# Mutating a nanobody against a flavin reductase

The target is a flavin reductase from Actinomycetes: MHELDSRQVNEADFRAVMGSVCGPVAVVTAMEGDAARGTTVSAFCSLSLRPPLVMVALDLSSRLLAHIRRSQRCGVNILGSHQVDLARAFATKADEKFAGVAWRSAQGVPRLDGAAGWLACDLDALVPCGDHAIVVGAVTDAHSADAEPLAYVRQSFGVLAPPA

The starting binder is a nanobody of 124 residues: QVQLVESGGGLVQPGGSLRLSCAASGFKLKFLDMGWFRQDPGKEREFVAALFQADGSTAYADSVKGRFTISRDNAKNTLYLQMNNPKPEDTAVYYCARSPNFDKSTSKEEYDYWGQGTQVTVSS

Here is the predicted structure of the unmutated complex.
Amino acid sequence: MHELDSRQVNEADFRAVMGSVCGPVAVVTAMEGDAARGTTVSAFCSLSLRPPLVMVALDLSSRLLAHIRRSQRCGVNILGSHQVDLARAFATKADEKFAGVAWRSAQGVPRLDGAAGWLACDLDALVPCGDHAIVVGAVTDAHSADAEPLAYVRQSFGVLAPPA
Amino acid sequence: QVQLVESGGGLVQPGGSLRLSCAASGFKLKFLDMGWFRQDPGKEREFVAALFQADGSTAYADSVKGRFTISRDNAKNTLYLQMNNPKPEDTAVYYCARSPNFDKSTSKEEYDYWGQGTQVTVSS
């Protein structure tokens, strides 16, 4: 039966559906020698409590992914609602994303000041899937701040409002 | 600190066998593509074998297919090259190397860190 082609999804329809997913805005960071590296992602979630694991999807061609494979550690910076400019800056392909950014080294990975949440991770698993890899992080440090988290939906930044 | 340290080289008779080891420290081998290369004096390093992280698949240079086997032991964080039925043309300095890219490359330019090498000499 040649009907496997009838199950192809239209790419525009797929993108439209994914636009309806309300996601976090995180900057995943790593060190390349003494240099801080980072990229903005929305494909982030918790994976396990015991042990504490998280996961993020990174493009296979991502320079940050190569840095994580080398260092085998990464940081996850959950951005606050006041950090839209950081989210945009770290979504670019620029070589110098950390110029003028307030950050510090924490457990050997870059931690961005003012983030709503922070995780330091050891690389636990790395699974290529299609054009991305799932990066599983074993959490070694965690901090939650009182900032409102930044949200991302329909290619727009926002905040979660309480139900009326 | 990242290190790759090859060992197990030496003199071997044609038709014999030799196993090279590459002990890694400062990183876990299992998260990278790993390769063996070799170099004759005055020549460029040439590809011998690779083990790819994503699917565990392997690649071999045509000159060594069926004779050499690449493998690793993740618990010991060590890469191996089993050299069966070596020939005089296999005489070289052997290097292990790592690649952080997902391109299944056999090109030396895609490998970002290299060991110091171990000499293999196949007699007569």

The site on the target combines helix residues Ala66, Arg69 and Arg70, strand residues Leu123 through Pro128 and Ala133, and loop residues Leu60 and Gln72. It offers positive charge beside a largely nonpolar surface, and the nanobody meets it with all three binding loops, CDR1, CDR2 and CDR3. Residues are numbered sequentially along each chain, without an antibody numbering scheme. Every structure and change in binding here is computed, not measured.

1. The first candidate puts asparagine in place of Phe31 in CDR1 and leucine in place of Phe102 in CDR3. Phe31 lies against the target's Gln72 and Leu123 through Leu126, while Phe102 touches target Leu60, Leu65, Arg69, Leu126 and Pro128. Is this a better binder than the starting design? No, it is predicted to be far poorer, with no reliable bound arrangement. Losing both aromatic rings probably removes too much packing, though the two effects cannot be separated.

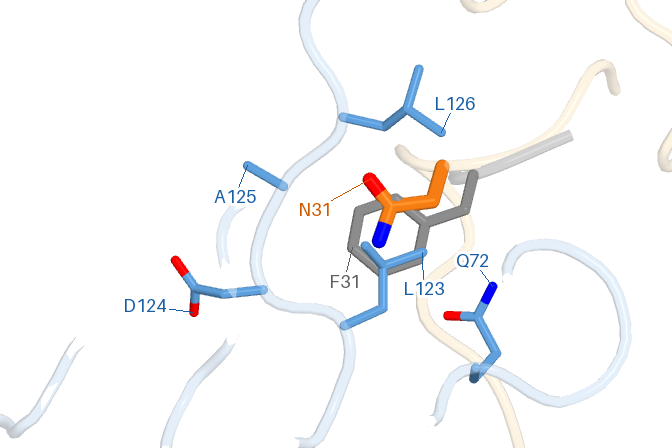
Asparagine in place of Phe31, with the old side chain gray, the new one orange, and target Gln72 and Leu123 through Leu126 blue. Here and below, any dashes link polar atoms that lie close in one sampled model; a bond that most other predictions lack is treated as absent in the text.

2. Would methionine in place of Phe102 alone, amid those same target leucines, Arg69 and Pro128, make binding worse or better? Neither: the prediction is about the same, so the starting design stays. Methionine keeps the ring's contacts except Leu65, and the binder's Arg98 stops resting against target Arg70. A flexible nonpolar chain seems able to do most of the ring's work.

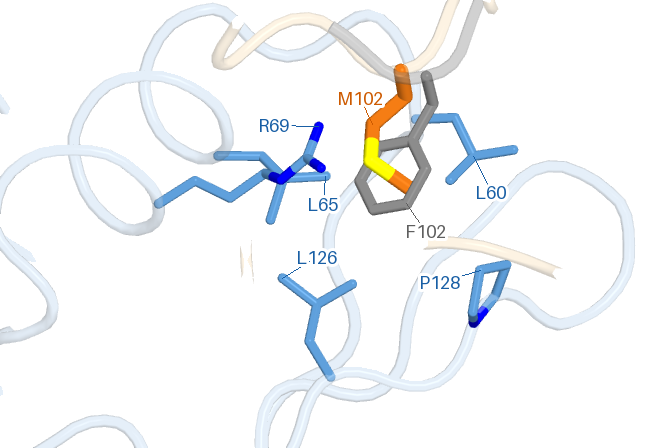
Methionine in place of Phe102, among target Leu60, Leu65, Arg69, Leu126 and Pro128.

3. In CDR2, Gln53 makes a hydrogen bond to the backbone of target Leu126. Does tryptophan in place of Gln53 strengthen or weaken the complex? It is predicted to strengthen it, and this becomes the best design so far. Tryptophan keeps the hydrogen bond and adds packing against target Leu60, Arg69, Leu126 and Pro128. Its broad ring, which carries its own hydrogen bond donor, apparently more than compensates for the binder's Phe102 losing touch with target Leu65 and Arg69.

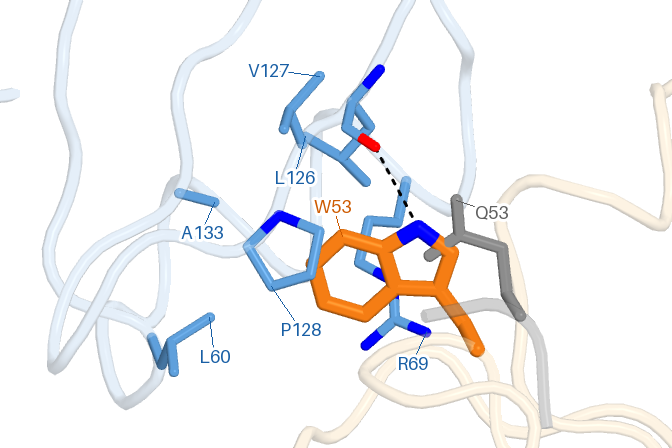
Tryptophan in place of Gln53, with target Leu60, Arg69, Leu126 through Pro128 and Ala133.

4. Next come tyrosine in place of Phe27, which only grazes target Gln72, and glycine in place of Leu32, which rests on target Arg69. Does this version bind better than the best design so far? No, it is expected to bind far more poorly, and its position on the target is uncertain. Glycine removes a side chain and may loosen CDR1, but the tyrosine could also contribute.

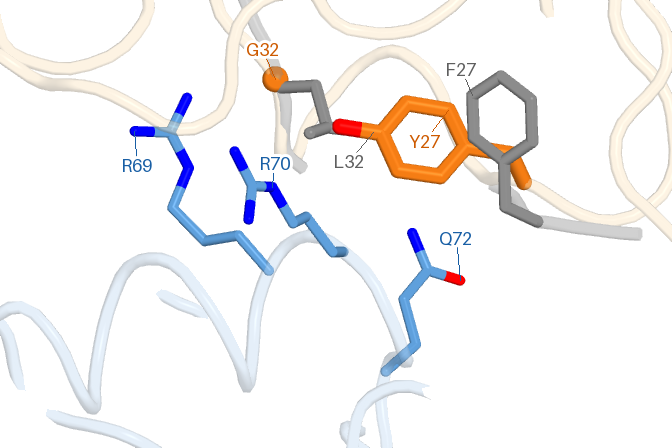
Tyrosine in place of Phe27 and glycine in place of Leu32, near target Arg69, Arg70 and Gln72.

5. Would phenylalanine in place of Leu32, changing only that neighbor of target Arg69, make binding worse or better? Much worse, according to the prediction. No dependable complex emerges, so there are no new contacts to explain the loss. One possibility is that a rigid ring cannot fit the space that leucine fills.

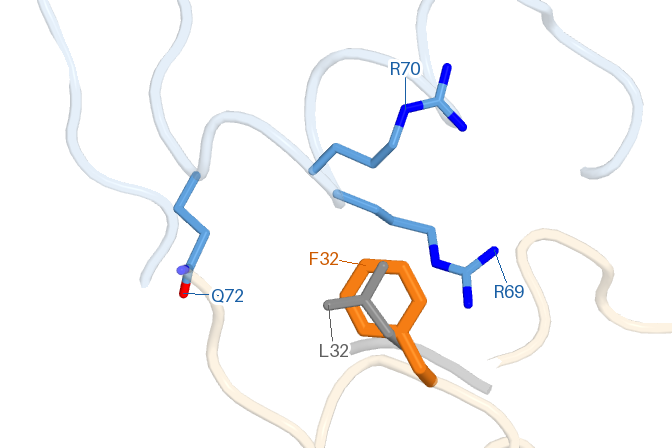
Phenylalanine in place of Leu32, near target Arg69, Arg70 and Gln72.

6. The binder's Lys28 makes a backbone hydrogen bond to target Gln72, and Asp112 in CDR3 forms a salt bridge with target Arg70. Do asparagine in place of Lys28 and glutamine in place of Asp112 strengthen or weaken the complex? They weaken the modelled complex greatly, leaving no trustworthy placement. Neutral glutamine cannot form the salt bridge, which is a plausible cause, although this pair does not isolate it.

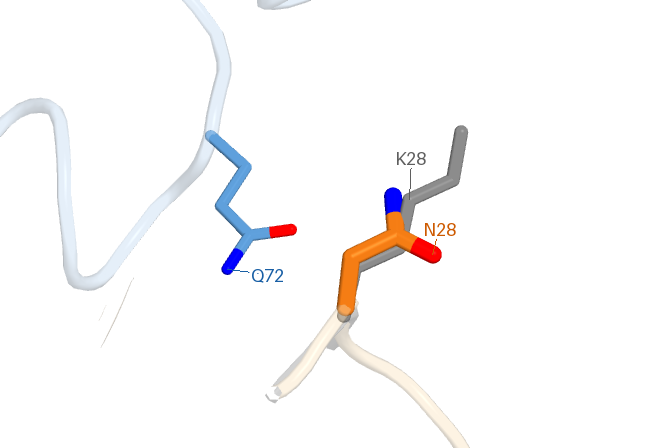
Asparagine in place of Lys28, beside target Gln72.

7. With Trp53 present, the binder's Phe102 packs only against target Leu60. Is a version with tyrosine in place of Phe102 a better binder? Yes, it is predicted to be better, and Tyr102 joins Trp53 in the best design so far. Tyrosine touches the same Leu60, so the contacts do not explain the gain. Its hydroxyl may simply suit a partly exposed position.

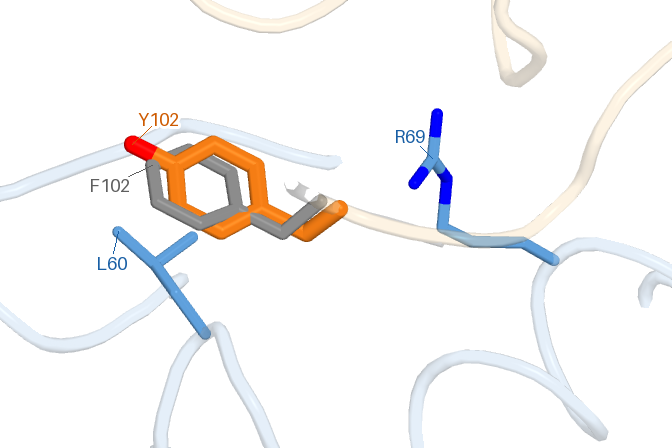
Tyrosine in place of Phe102, with target Leu60 and Arg69.

8. This candidate has arginine in place of Lys28, whose backbone bonds to target Gln72, and lysine in place of Arg98, a CDR3 residue close to the similarly charged target Arg70. Would these make binding worse or better? The computed binding is far worse, and the nanobody finds no convincing position. Both mutations preserve positive charge, which suggests that side chain shape matters at one or both sites.

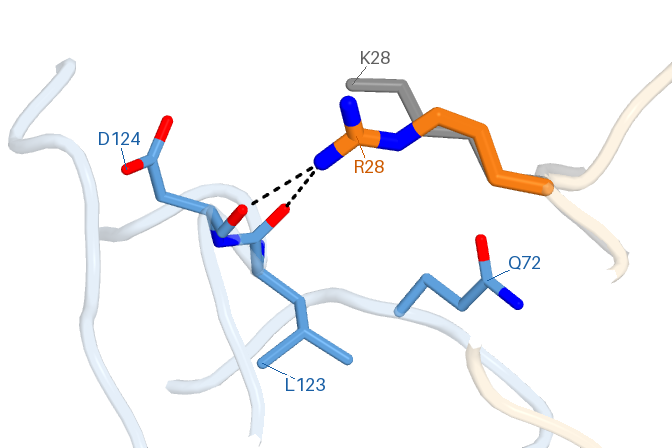
Arginine in place of Lys28, with target Gln72, Leu123 and Asp124.

9. The binder's Lys28 and Phe31 both meet target Gln72, and Phe31 also covers the strand from Leu123 to Leu126. Does glutamate in place of each strengthen or weaken the complex? The prediction is a much weaker complex, with no reliable geometry. Glutamate at 31 would put a charge against nonpolar surface and near the target's acidic Asp124, a likely penalty whatever the mutation at 28 adds.

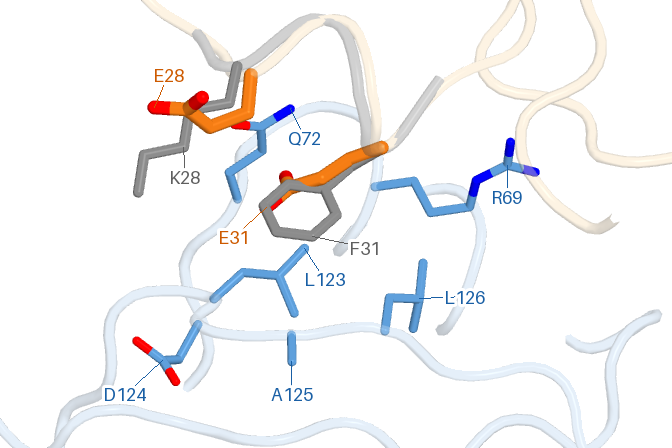
Glutamate in place of both Phe31 and Lys28, overlaid on the earlier design's pose, with target Arg69, Gln72 and Leu123 through Leu126.

10. What about leucine in place of Phe31 alone, facing that same target strand: is this a better binder than the best design so far? No, it is predicted to be far poorer. Leucine keeps the backbone hydrogen bond to target Arg69 and still touches Gln72, Leu123 and Ala125, but loses Asp124 and Leu126. Being nonpolar is apparently not enough here without the reach and flat face of the ring.

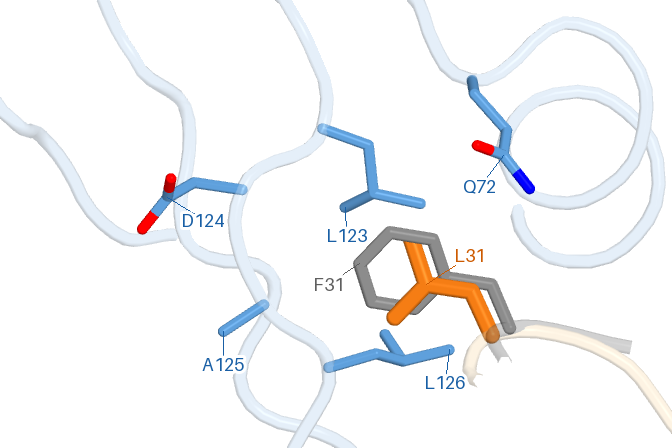
Leucine in place of Phe31, with target Gln72 and Leu123 through Leu126.

11. Asp33 in CDR1 forms a salt bridge with target Arg69, while Asn101 in CDR3 now only brushes target Ala66 and Arg69. Would alanine in place of Asp33 and phenylalanine in place of Asn101 make binding worse or better? Far worse is the prediction, and the bound structure is uncertain. Removing the arginine's charge partner is the likelier cause, but neither mutation is tested alone.

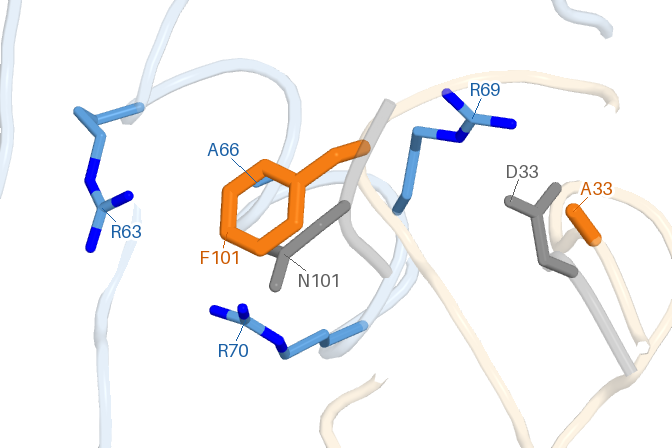
Phenylalanine in place of Asn101 and alanine in place of Asp33, with target Arg63, Ala66, Arg69 and Arg70.

12. The binder's Leu32 leans on target Arg69, and its Tyr102 on target Leu60. Do proline in place of Leu32 and arginine in place of Tyr102 strengthen or weaken the complex? They are expected to weaken it severely, and no credible docking results. Proline could distort CDR1, while arginine brings positive charge toward an already positive site. Either might be enough.

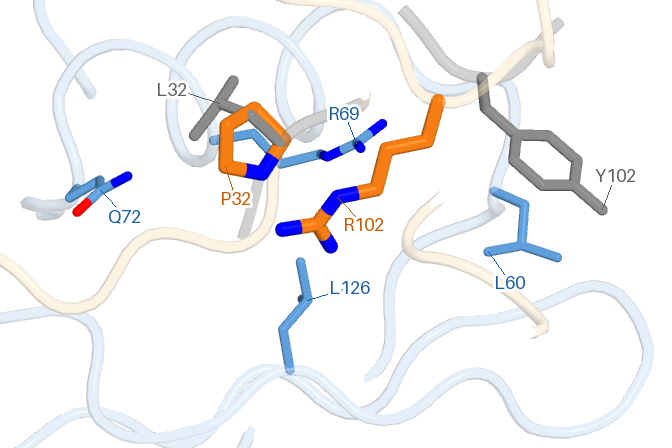
Arginine in place of Tyr102 and proline in place of Leu32, overlaid on the earlier design's pose, with target Leu60, Arg69, Gln72 and Leu126.

13. Now take valine in place of Ala54, a CDR2 residue touching target Pro128, and tyrosine in place of Asn101, which skims target Ala66 and Arg69. Is this version a better binder? Yes, its predicted binding improves, and both mutations enter the best design so far. Val54 reaches target Leu60 as well as Pro128. Tyr101 packs against target Ala66, hydrogen bonds to Arg70 and makes a backbone hydrogen bond to Arg69. Both appear to fill out the interface, so neither gets sole credit.

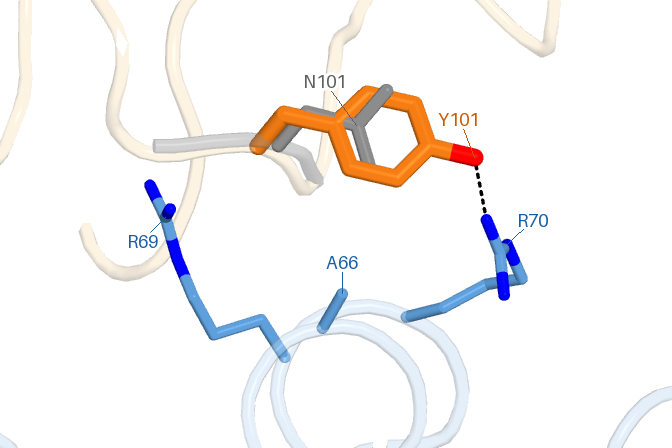
Tyrosine in place of Asn101, with target Ala66, Arg69 and Arg70.

14. Pro100 in CDR3 sits against target Ala66 and Arg70 and makes a backbone hydrogen bond to Arg69. Would glutamine in place of Pro100 make binding worse or better? Much worse, as modelled. Glutamine hardly reaches Arg70, and although the binder's Leu32 and Ser99 gain contacts with that arginine, losses spread across the interface. Asp33 loses its salt bridge to target Arg69, Trp53 its hydrogen bond to target Leu126, and Phe31 its contact with target Asp124. Proline's rigidity probably helps seat the whole nanobody.

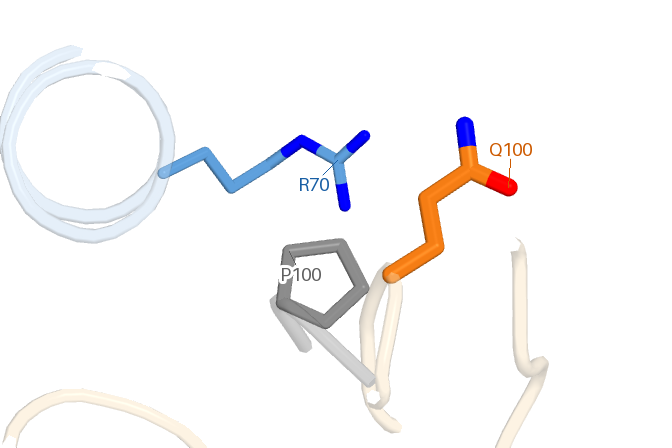
Glutamine in place of Pro100, beside target Arg70, with the old binder overlaid on the new pose.

15. Does tyrosine in place of Asp112, the salt bridge partner of target Arg70, strengthen or weaken the complex? It weakens the predicted complex sharply. Tyrosine makes only glancing contact with Arg70, and the binder's Arg98 is no longer close to that arginine. Any relief from repulsion seems too small to pay for the lost salt bridge, a reading that also fits the earlier candidate with glutamine at 112.

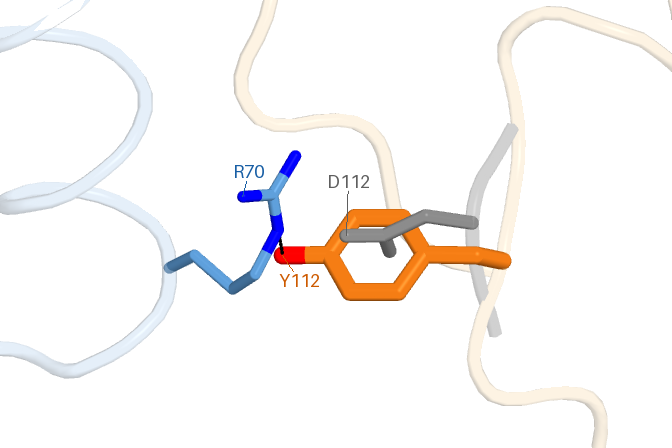
Tyrosine in place of Asp112, beside target Arg70.

16. The binder's Trp53 now touches target Leu60, Arg69, Leu126, Pro128 and Ala133, and hydrogen bonds to the Leu126 backbone. Is a version with isoleucine in place of Trp53 a better binder? No, it is computed to be far poorer. Isoleucine retains only a faint contact with Arg69. It seems too short to span this surface, and it lacks the side chain donor that both glutamine and tryptophan offer.

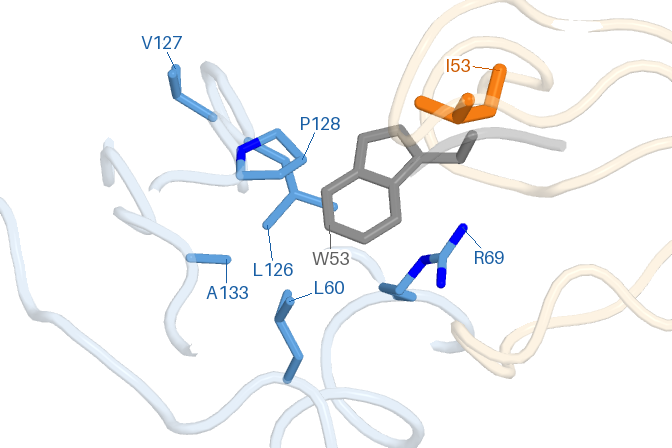
Isoleucine in place of Trp53, with target Leu60, Arg69, Leu126 through Pro128 and Ala133.

17. Would lysine in place of Arg98 alone, next to the positive charge of target Arg70, make binding worse or better? Worse, the prediction says. Lysine has little contact with Arg70, so easing that close approach brings no net benefit, and the contacts do not say why. The loss is smaller than in candidate 8, hinting that arginine at 28 contributes there, though the two candidates also differ elsewhere.

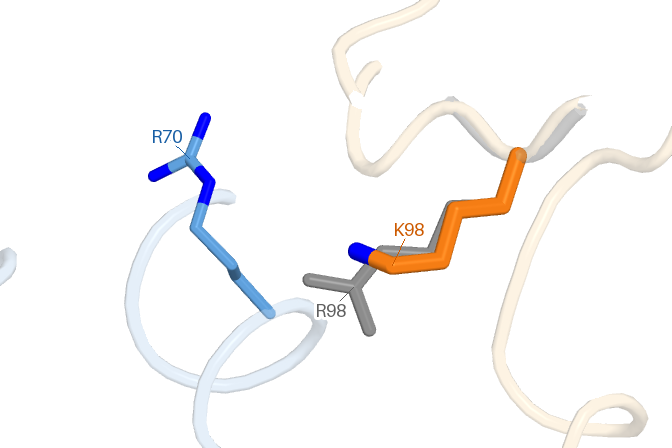
Lysine in place of Arg98, beside target Arg70.

The best design overall is candidate 13: QVQLVESGGGLVQPGGSLRLSCAASGFKLKFLDMGWFRQDPGKEREFVAALFWVDGSTAYADSVKGRFTISRDNAKNTLYLQMNNPKPEDTAVYYCARSPYYDKSTSKEEYDYWGQGTQVTVSS

It carries tryptophan in place of Gln53, valine in place of Ala54, and tyrosine in place of both Asn101 and Phe102. It is predicted to bind far better than the starting nanobody, and its interface is modelled with confidence.

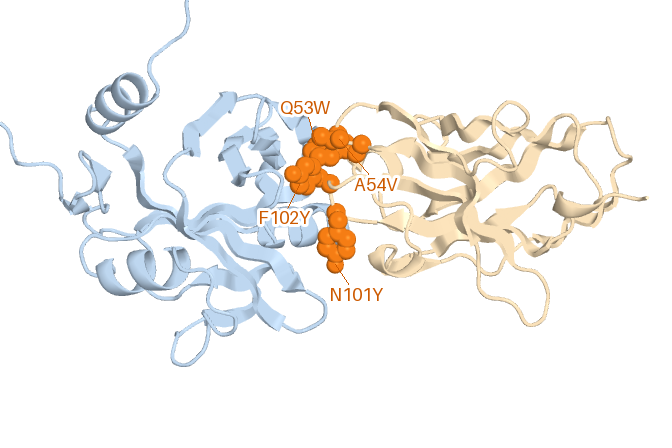
The final complex, with the target pale blue, the binder pale orange, and the side chains that differ from the start as orange spheres.

What does this target want from a binder? On its strand surface and around its Leu60, the predictions favor broad aromatic side chains. The binder's Phe31 and Trp53 carry this region, with tryptophan also bonding to the target backbone. Position 102 accepts methionine in the starting design and does best with tyrosine once Trp53 is present. Val54 and Tyr101 are favored as a pair, adding nonpolar packing and hydrogen bonds.

Along the target's helix, the predictions favor an acidic partner for each arginine: the binder's Asp112 for Arg70 and, on less direct evidence, its Asp33 for Arg69. They also favor keeping the binder's Leu32, Arg98 and rigid Pro100. Lys28 is safest left alone, though it changes only alongside other mutations. The things to avoid are smaller aliphatic side chains at 31 or 53, a bulky ring at 32, a flexible replacement for Pro100, and the loss of either salt bridge.